Q: How does a binder cover exposed tryptophans and leucines on a helical surface while satisfying the acidic side chains and loop backbone around them? That is the problem posed by this HTH iclR-type domain-containing protein from unclassified Candidatus Rokubacteria.

The target is: MDDWWGEVEREVLACLEGRRAVPVSDVAKRLGVSESAAASLLALLAGEGKVRICAVERPTSAARRPE

The starting nanobody is: QVQLVESGGGLVQAGDSLRLSCAASGRTGNIVANAWFRQAPGKEREFVAAILQDGRNTYYADSVRGRFTISKDNAKNTVNLRMNSLKSEDTAIYYCAAMEEDADYSYNYEDFFGYWGQGTQVTVSS

Modelled complex:
């Protein structure tokens, strides 16, 4: 277990334990990062086939698109 | 963009401690992870430690776990590596690195790190 990225994956998968899907905010809190940072990390994990991104939604107010 | 400058390297004896610092400047607000890597002569660069954005989640290579501590001070834009119980096999150039929010996918996670310092030499004599 010398691979820190593998440890990040395990923390993310722990958020999914017993759940079909979780909000990005749960991952952000688990990892100690902003929601935009969590979304970025999740995209990398999805590219590796470790998670699947299953939903997006329109915000309840007119929010700027994240960068 | 982001500039990283390491400091604190030097020549020490086995068993000694040493503290490396990495000063970040520029547009640091999108950094999601900071890391230290090292490269000994004739060897491939290897991961040492990483820290996530708010400083609470840290990760270590097995060879340094329990001896090295990574930390960061977001107010000062610095990342530190405290190295205790140094061994001759810790001799290397130590690089600090930063991963930005928009890192591209790669099979090699070192490629996630878009910003690198120039390196600081640590030499541990027995």
């Amino acid at each position: 277990m010398d691979d820190w990225w593998g440890e990040v994956e395990r923390e993310v998968l722990a958020c999914l334990e017993g759940r079909r899907a979780v909000p990005v905010s749960d991952v952000a809190k688990r990892l100690g990062v902003s929601e935009s940072a969590a979304a970025s990390l999740l995209a990398l994990l999805a590219g590796e086939g470790k998670v699947r991104i299953c939903a997006v939604e329109r915000p309840t107010s007119a929010a700027r698109r994240p960068e | 963009q982001v500039q990283l400058v390491e400091s604190g390297g030097g020549l020490v004896q086995a068993g000694d401690s040493l503290r490396l610092s990495c000063a970040a400047s520029g547009r640091t607000g999108n950094i999601v992870a900071n890391a230290w890597f090292r490269q000994a002569p004739g060897k491939e660069r290897e991961f040492v430690a990483a820290i996530l954005q708010d400083g609470r989640n840290t990760y270590y290579a097995d060879s340094v776990r329990g001896r090295f501590t990574i930390s960061k001070d977001n107010a000062k834009n610095t990342v530190n590596l405290r190295m205790n119980s140094l061994k001759s096999e810790d001799t290397a150039i130590y690089y600090c690195a930063a991963m930005e929010e928009d890192a591209d996918y790669s099979y090699n996670y070192e490629d996630f790190f878009g910003y690198w310092g120039q390196g600081t030499q640590v030499t541990v004599s027995s």

A: The structures and outcomes here all come from computation, without experimental testing. Numbering is sequential along each chain, not by an antibody scheme, and each round mutates the running best and is compared with it.

Q: Would Gln53Leu/Asp54Gln make this nanobody worse at binding or better?

A: Far worse, by prediction. In the starting CDR2, Gln53 lies against target Val33 and hydrogen-bonds to the Ser34 backbone, while Asp54 pairs backbone to backbone with target Gly32. Leucine cannot make that side-chain bond, but the variant has no reliable placement to confirm a cause.

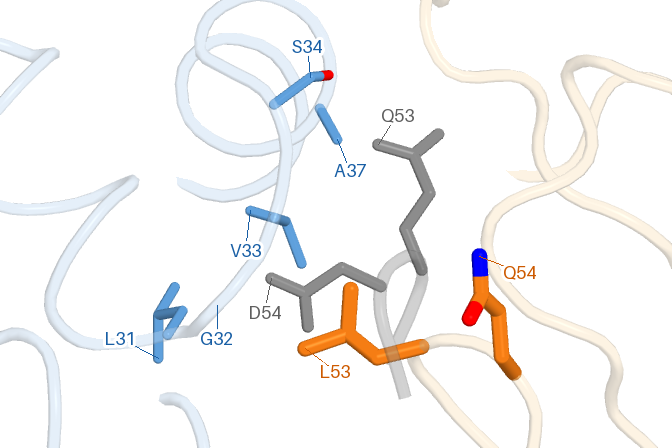
Gln53Leu/Asp54Gln is shown near target Gly32, Val33 and Ser34, with old side chains gray, new ones orange and target residues blue. Dashes in these pictures mark polar contacts in a single prediction; the text follows the consensus of the predictions, so the two can differ.

Q: Is binding diminished in the Leu52Ile/Asn57Tyr variant?

A: Yes, predicted binding falls sharply. Binder Leu52 and Asn57 both touch target Leu31, and the asparagine bonds to the target's Arg30 backbone. A branched isoleucine and bulky tyrosine may fit this loop poorly, though their contacts are uncertain.

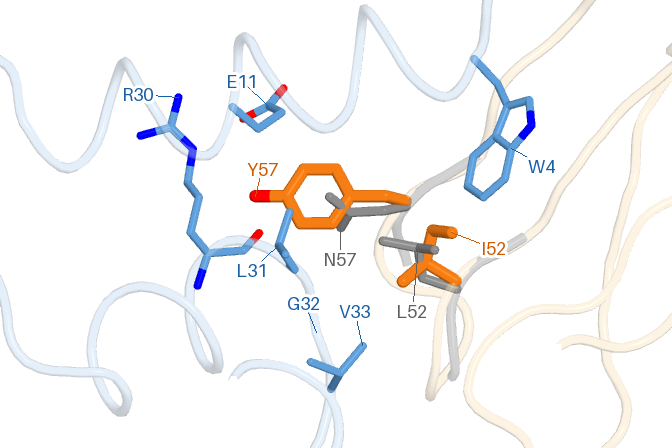
Leu52Ile/Asn57Tyr is overlaid on the earlier pose near target Arg30 and Leu31.

Q: Say whether Leu52Val/Phe113Trp raises binding.

A: It doesn't; modelled binding drops greatly. Binder Leu52 meets target Leu31, and Phe113 in CDR3 meets target Trp4. Valine may fall short or tryptophan may crowd, but no dependable arrangement emerges.

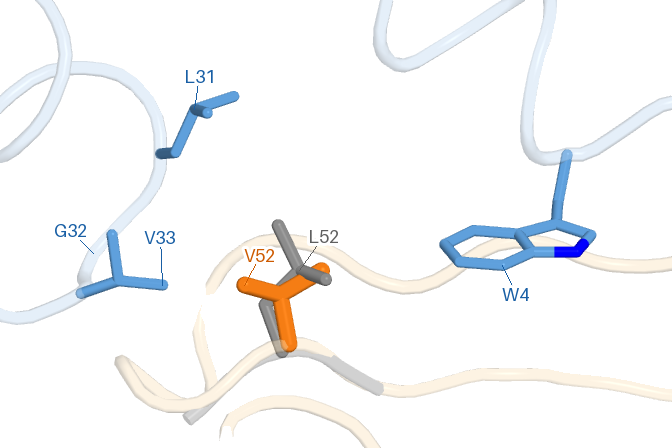
Leu52Val is overlaid on the earlier pose near target Trp4 and Leu31.

Q: Would Glu101Ser/Ala103Ile make binding worse or better?

A: Worse, in the prediction. In CDR3, Ile103 rests against target Leu44, which alanine only grazes. Ser101 keeps the backbone bond to target Ser40 but loses glutamate's hydrogen bond to Ser36 and contact with Ala37, which plausibly outweighs the added packing.

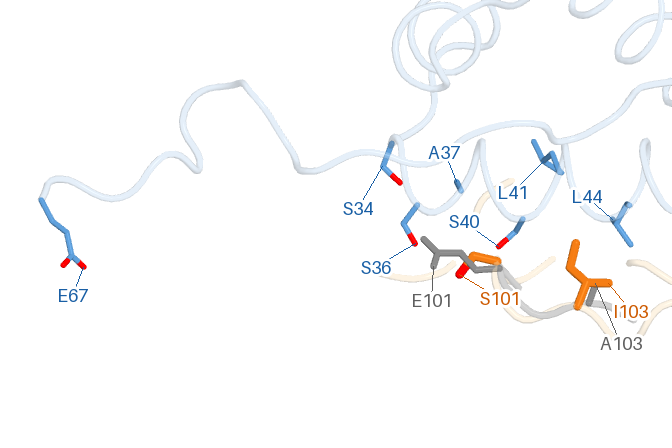
Glu101Ser/Ala103Ile appears with target Ser36, Ser40 and Leu44.

Q: Does Glu101Asp/Tyr109Ile diminish binding?

A: Yes, greatly, as computed. Binder Asp101 keeps the charge yet loses target Ser36, suggesting that reach matters. Ile109 in CDR3 touches target Trp4 and Trp5 where tyrosine touches Asp3 and Trp4, and binder Met99 leaves target Leu41.

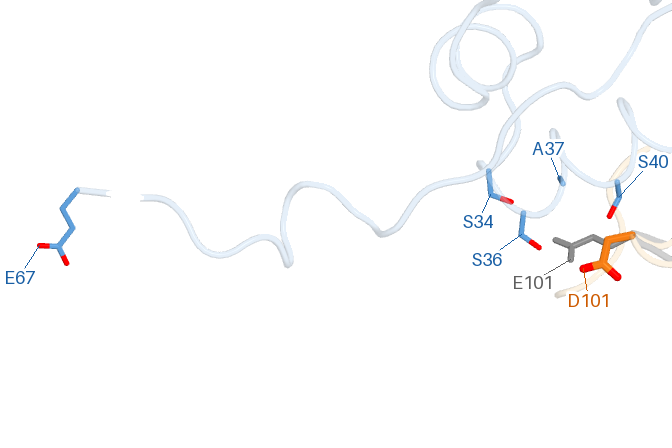
Glu101Asp appears with target Ser36, Ala37 and Ser40.

Q: Say whether Gln53Leu/Asp54Ala raises binding.

A: It doesn't; expected binding is far lower, and the variant cannot be placed with confidence. Both pairs containing Gln53Leu fare badly, pointing toward glutamine's bond to the target's Ser34 backbone, although binder Asp54 changes each time too.

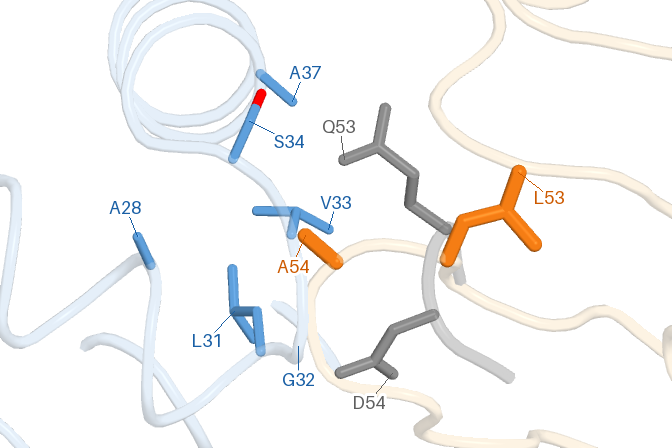
Gln53Leu/Asp54Ala is overlaid on the earlier pose near target Gly32, Val33 and Ser34.

Q: Would Tyr59Met/Tyr105Ser be worse or better?

A: Far worse, the model predicts. Tyr59 in CDR2 covers target Trp4, Glu7 and Val8, and Tyr105 in CDR3 covers target Leu44, Gly47 and Glu48. Removing both rings probably sacrifices broad packing, though the new geometry is unresolved.

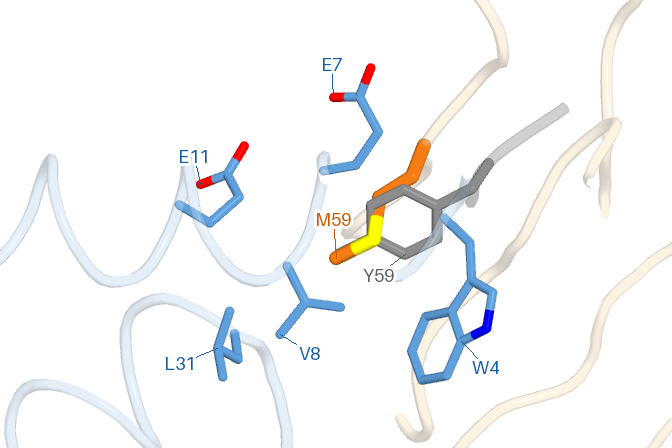
Tyr59Met appears with target Trp4, Glu7 and Val8.

Q: Is binding diminished with Tyr109Lys/Phe112Tyr?

A: No, predicted binding is enhanced, and this becomes the running best. Binder Lys109 trades tyrosine's contacts with target Asp3 and Trp4 for Trp5 and a salt bridge to Glu48. Binder Tyr112 keeps phenylalanine's packing against target Trp5 and Leu44 and adds a hydrogen bond to Glu48. Both thus pair nonpolar contact with a partner for the carboxylate, a likely benefit. Binder Arg56 also gains a bond to the target's Lys29 backbone.

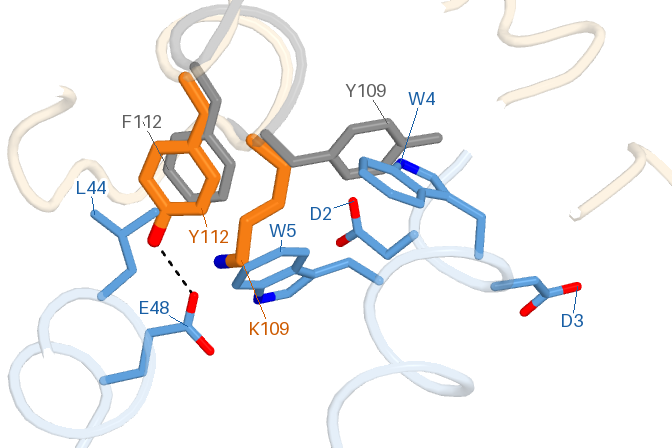
Tyr109Lys/Phe112Tyr appears with target Trp5, Leu44 and Glu48.

Q: Say whether Leu52Met/Tyr112Phe raises binding.

A: It doesn't; it lowers computed binding. Binder residue 52 shifts from target Leu31 to Trp4 and Val33, while Phe112 lacks the hydroxyl that bonds to target Glu48. Binder Tyr105 also loses target Gly47 and Glu48, so several losses may contribute.

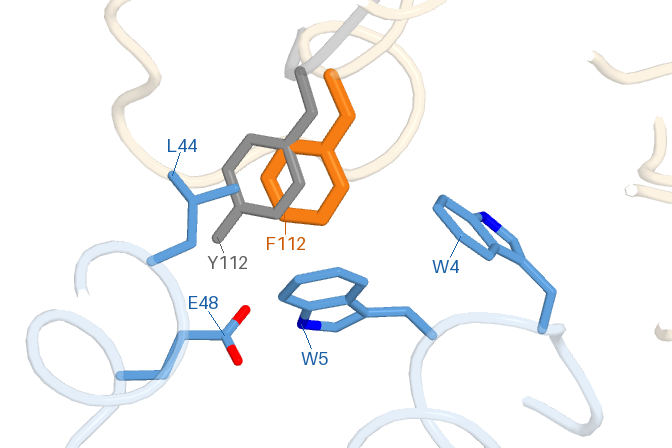
Tyr112Phe appears with target Trp5, Leu44 and Glu48.

Q: Would Lys109Met/Tyr112Asp make binding worse or better?

A: Far worse, as modelled, with no trustworthy pose. Methionine cannot form the salt bridge to target Glu48, and aspartate replaces the ring against target Trp5 and Leu44 with a charge that could repel that glutamate.

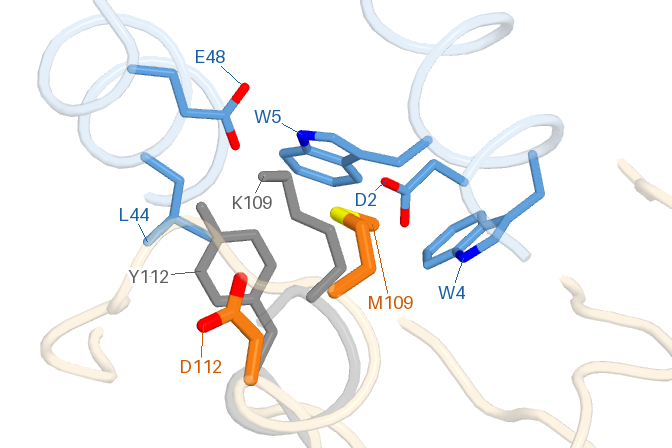
Lys109Met/Tyr112Asp is overlaid on the earlier pose near target Trp5 and Glu48.

Q: Does Met99Leu/Asp104Thr diminish binding?

A: No, it enhances predicted binding, and both CDR3 mutations carry forward. Met99 lies against target Trp5 and Leu41, whereas leucine only brushes Trp4 and Leu41. Binder residue 104 scarcely reaches target Leu44 either way. Binder Val32 gains target Leu41, but Glu101 loses its backbone bond to target Ser40. These contacts don't explain the improvement.

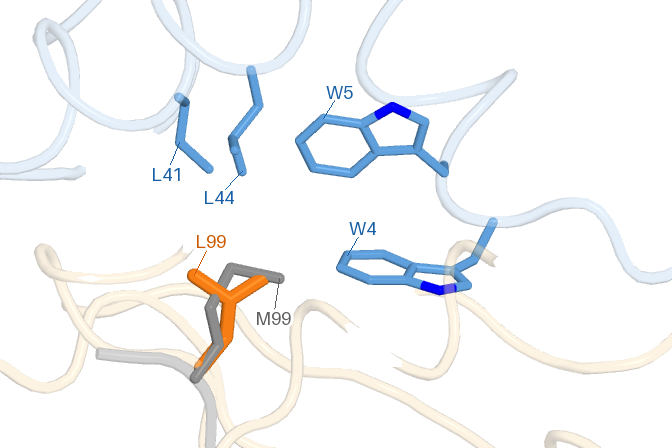
Met99Leu appears with target Trp4, Trp5 and Leu41.

Q: Say whether Ala33Ile/Asp54Asn raises binding.

A: It does, by prediction, giving a new running best. In CDR1, Ala33 grazes target Trp4, whereas isoleucine reaches Val8, plausibly filling nonpolar space. Binder Asn54 bonds to the backbone of target Leu31 instead of Gly32. Neighbors adjust too: binder Tyr59 gains a bond to target Glu11 and Leu99 gains target Trp5, while binder Asn57 loses its bond to target Arg30.

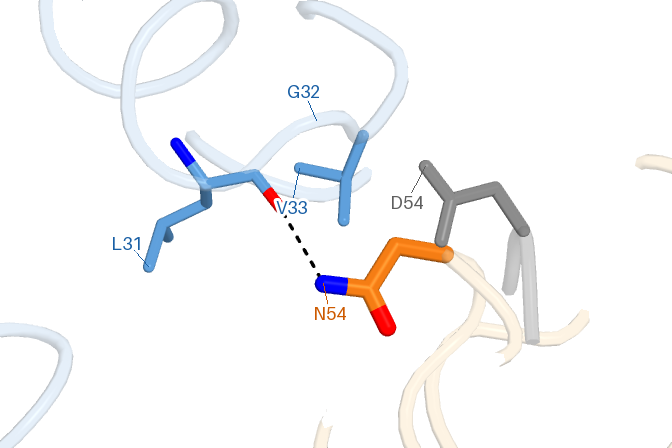
Asp54Asn appears with target Leu31, Gly32 and Val33.

Q: Would Tyr59Phe/Tyr112Phe be worse or better?

A: Worse, as computed. Both rings keep their packing, but the hydrogen bonds to target Glu11 and Glu48 vanish, along with some contacts elsewhere. This suggests that the hydroxyls matter, without separating their contributions.

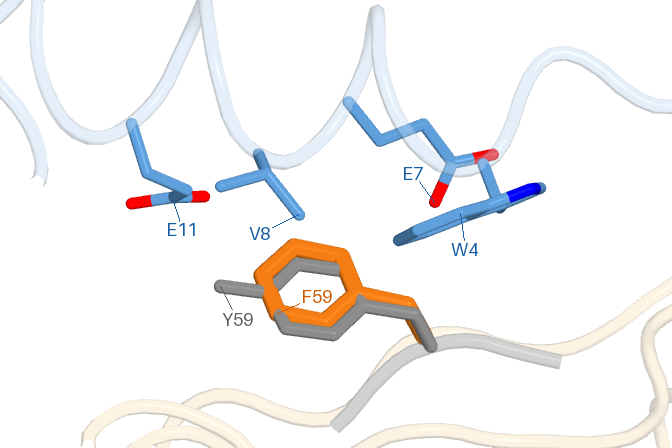
Tyr59Phe appears with target Glu7, Val8 and Glu11.

Q: Is binding diminished in the Tyr59Trp/Leu99Ile variant?

A: No, expected binding is about the same, and the running best stands. Like tyrosine, binder Trp59 covers target Glu7, Val8 and Glu11 and bonds to Glu11, so another ring with a donor seems acceptable. Binder Ile99 keeps target Trp5 but loses Leu44.

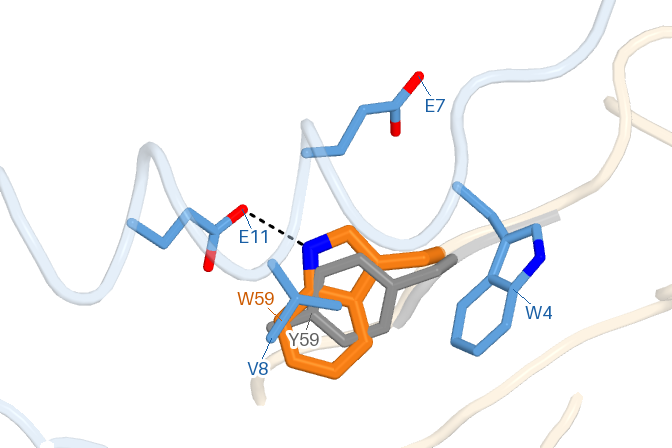
Tyr59Trp appears with target Glu7, Val8 and Glu11.

Q: Say whether Asn54Arg/Lys109Gln raises binding.

A: It doesn't; modelled binding falls. Binder Arg54 touches target Gly32 and Val33 without asparagine's bond to the Leu31 backbone. Neutral Gln109 stays against target Trp5 but forfeits the Glu48 salt bridge. Either loss could be responsible.

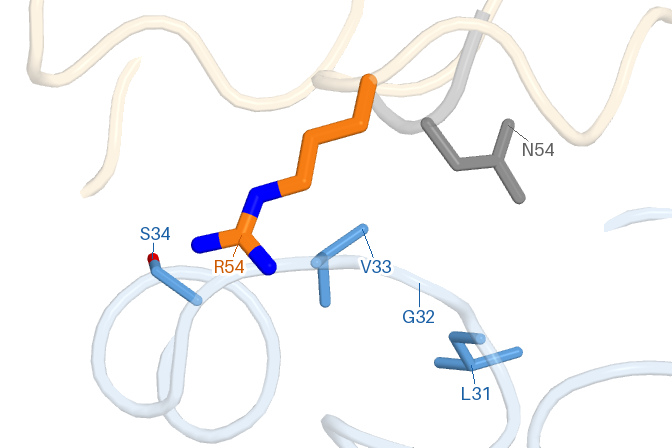
Asn54Arg appears with target Leu31, Gly32 and Val33.

Q: Would Gln53Lys/Tyr59Arg make binding worse or better?

A: Far worse, by prediction, and no credible complex forms in the model. The pair removes the amide bonded to target Ser34 and the ring over target Glu7, Val8 and Glu11. Positive charge alone seems a poor substitute, even with acids nearby.

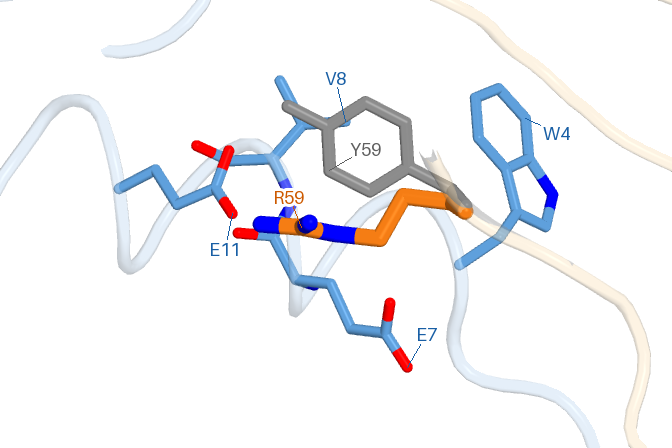
Tyr59Arg is overlaid on the earlier pose near target Glu7 and Glu11.

Q: Does Leu99Ile/Tyr105Phe diminish binding?

A: No, predicted binding is essentially unchanged, and neither mutation is kept. Binder Ile99 merely skims target Trp4 and Trp5, where leucine meets Trp5 and Leu44. Binder Phe105 covers target Gly47 and Glu48 as tyrosine does, so this hydroxyl looks dispensable.

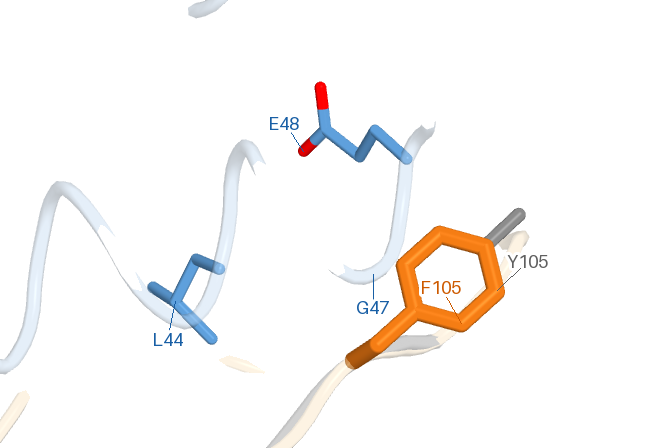
Tyr105Phe appears with target Leu44, Gly47 and Glu48.

Q: Say whether Val32Leu/Glu101Ser raises binding.

A: It doesn't; computed binding falls steeply. Leu32 in CDR1 adds target Ser40 to valine's contacts with Ala37 and Leu41, while binder Ser101 retains only the backbone bond to target Ser40. Every shortening of Glu101 loses target Ser36 and fares worse, though always alongside another mutation.

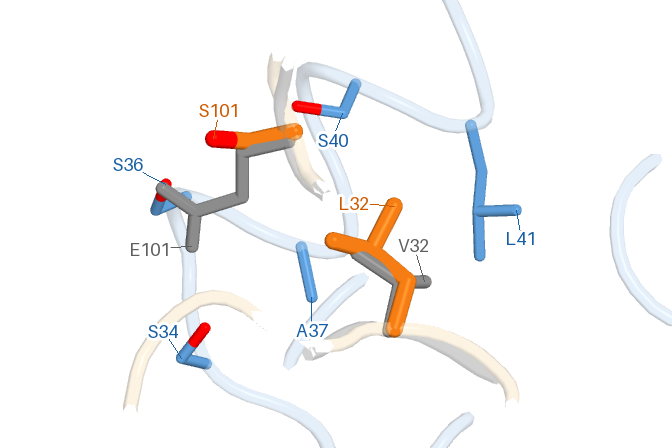
Val32Leu/Glu101Ser appears with target Ser36, Ala37, Ser40 and Leu41.

Q: Which design is best overall?

A: The one carrying Ala33Ile/Asp54Asn/Met99Leu/Asp104Thr/Tyr109Lys/Phe112Tyr, predicted to be far better than the start, with a confidently modelled interface.

Its sequence is: QVQLVESGGGLVQAGDSLRLSCAASGRTGNIVINAWFRQAPGKEREFVAAILQNGRNTYYADSVRGRFTISKDNAKNTVNLRMNSLKSEDTAIYYCAALEEDATYSYNKEDYFGYWGQGTQVTVSS

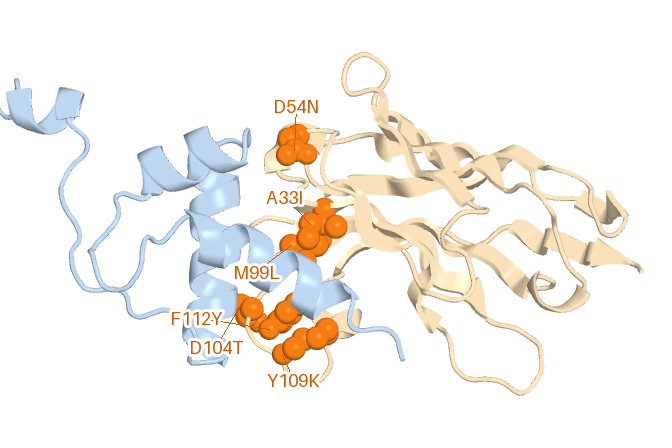
The final complex shows the target pale blue, the binder pale orange and the mutated side chains as orange spheres.

Q: What does this target want from a binder?

A: The predictions favor nonpolar cover edged with well-placed polar partners, though paired mutations leave individual credit uncertain. Binder Phe47 and Phe113 cover target Trp4, Ile33 meets target Val8, and Leu99 and Tyr112 cover target Trp5 and Leu44. Target Glu48 is best served by Lys109 and Tyr112, and target Glu11 by an aromatic donor, tyrosine or tryptophan, at binder position 59. Amides at binder 53 and 54 suit the loop backbone, glutamate at 101 reaches target Ser36, and a plain ring seems enough at 105. The predictions disfavor shortening binder Glu101, replacing Leu52 or Gln53, neutralizing Lys109, and stripping the rings or donors from 59 and 112.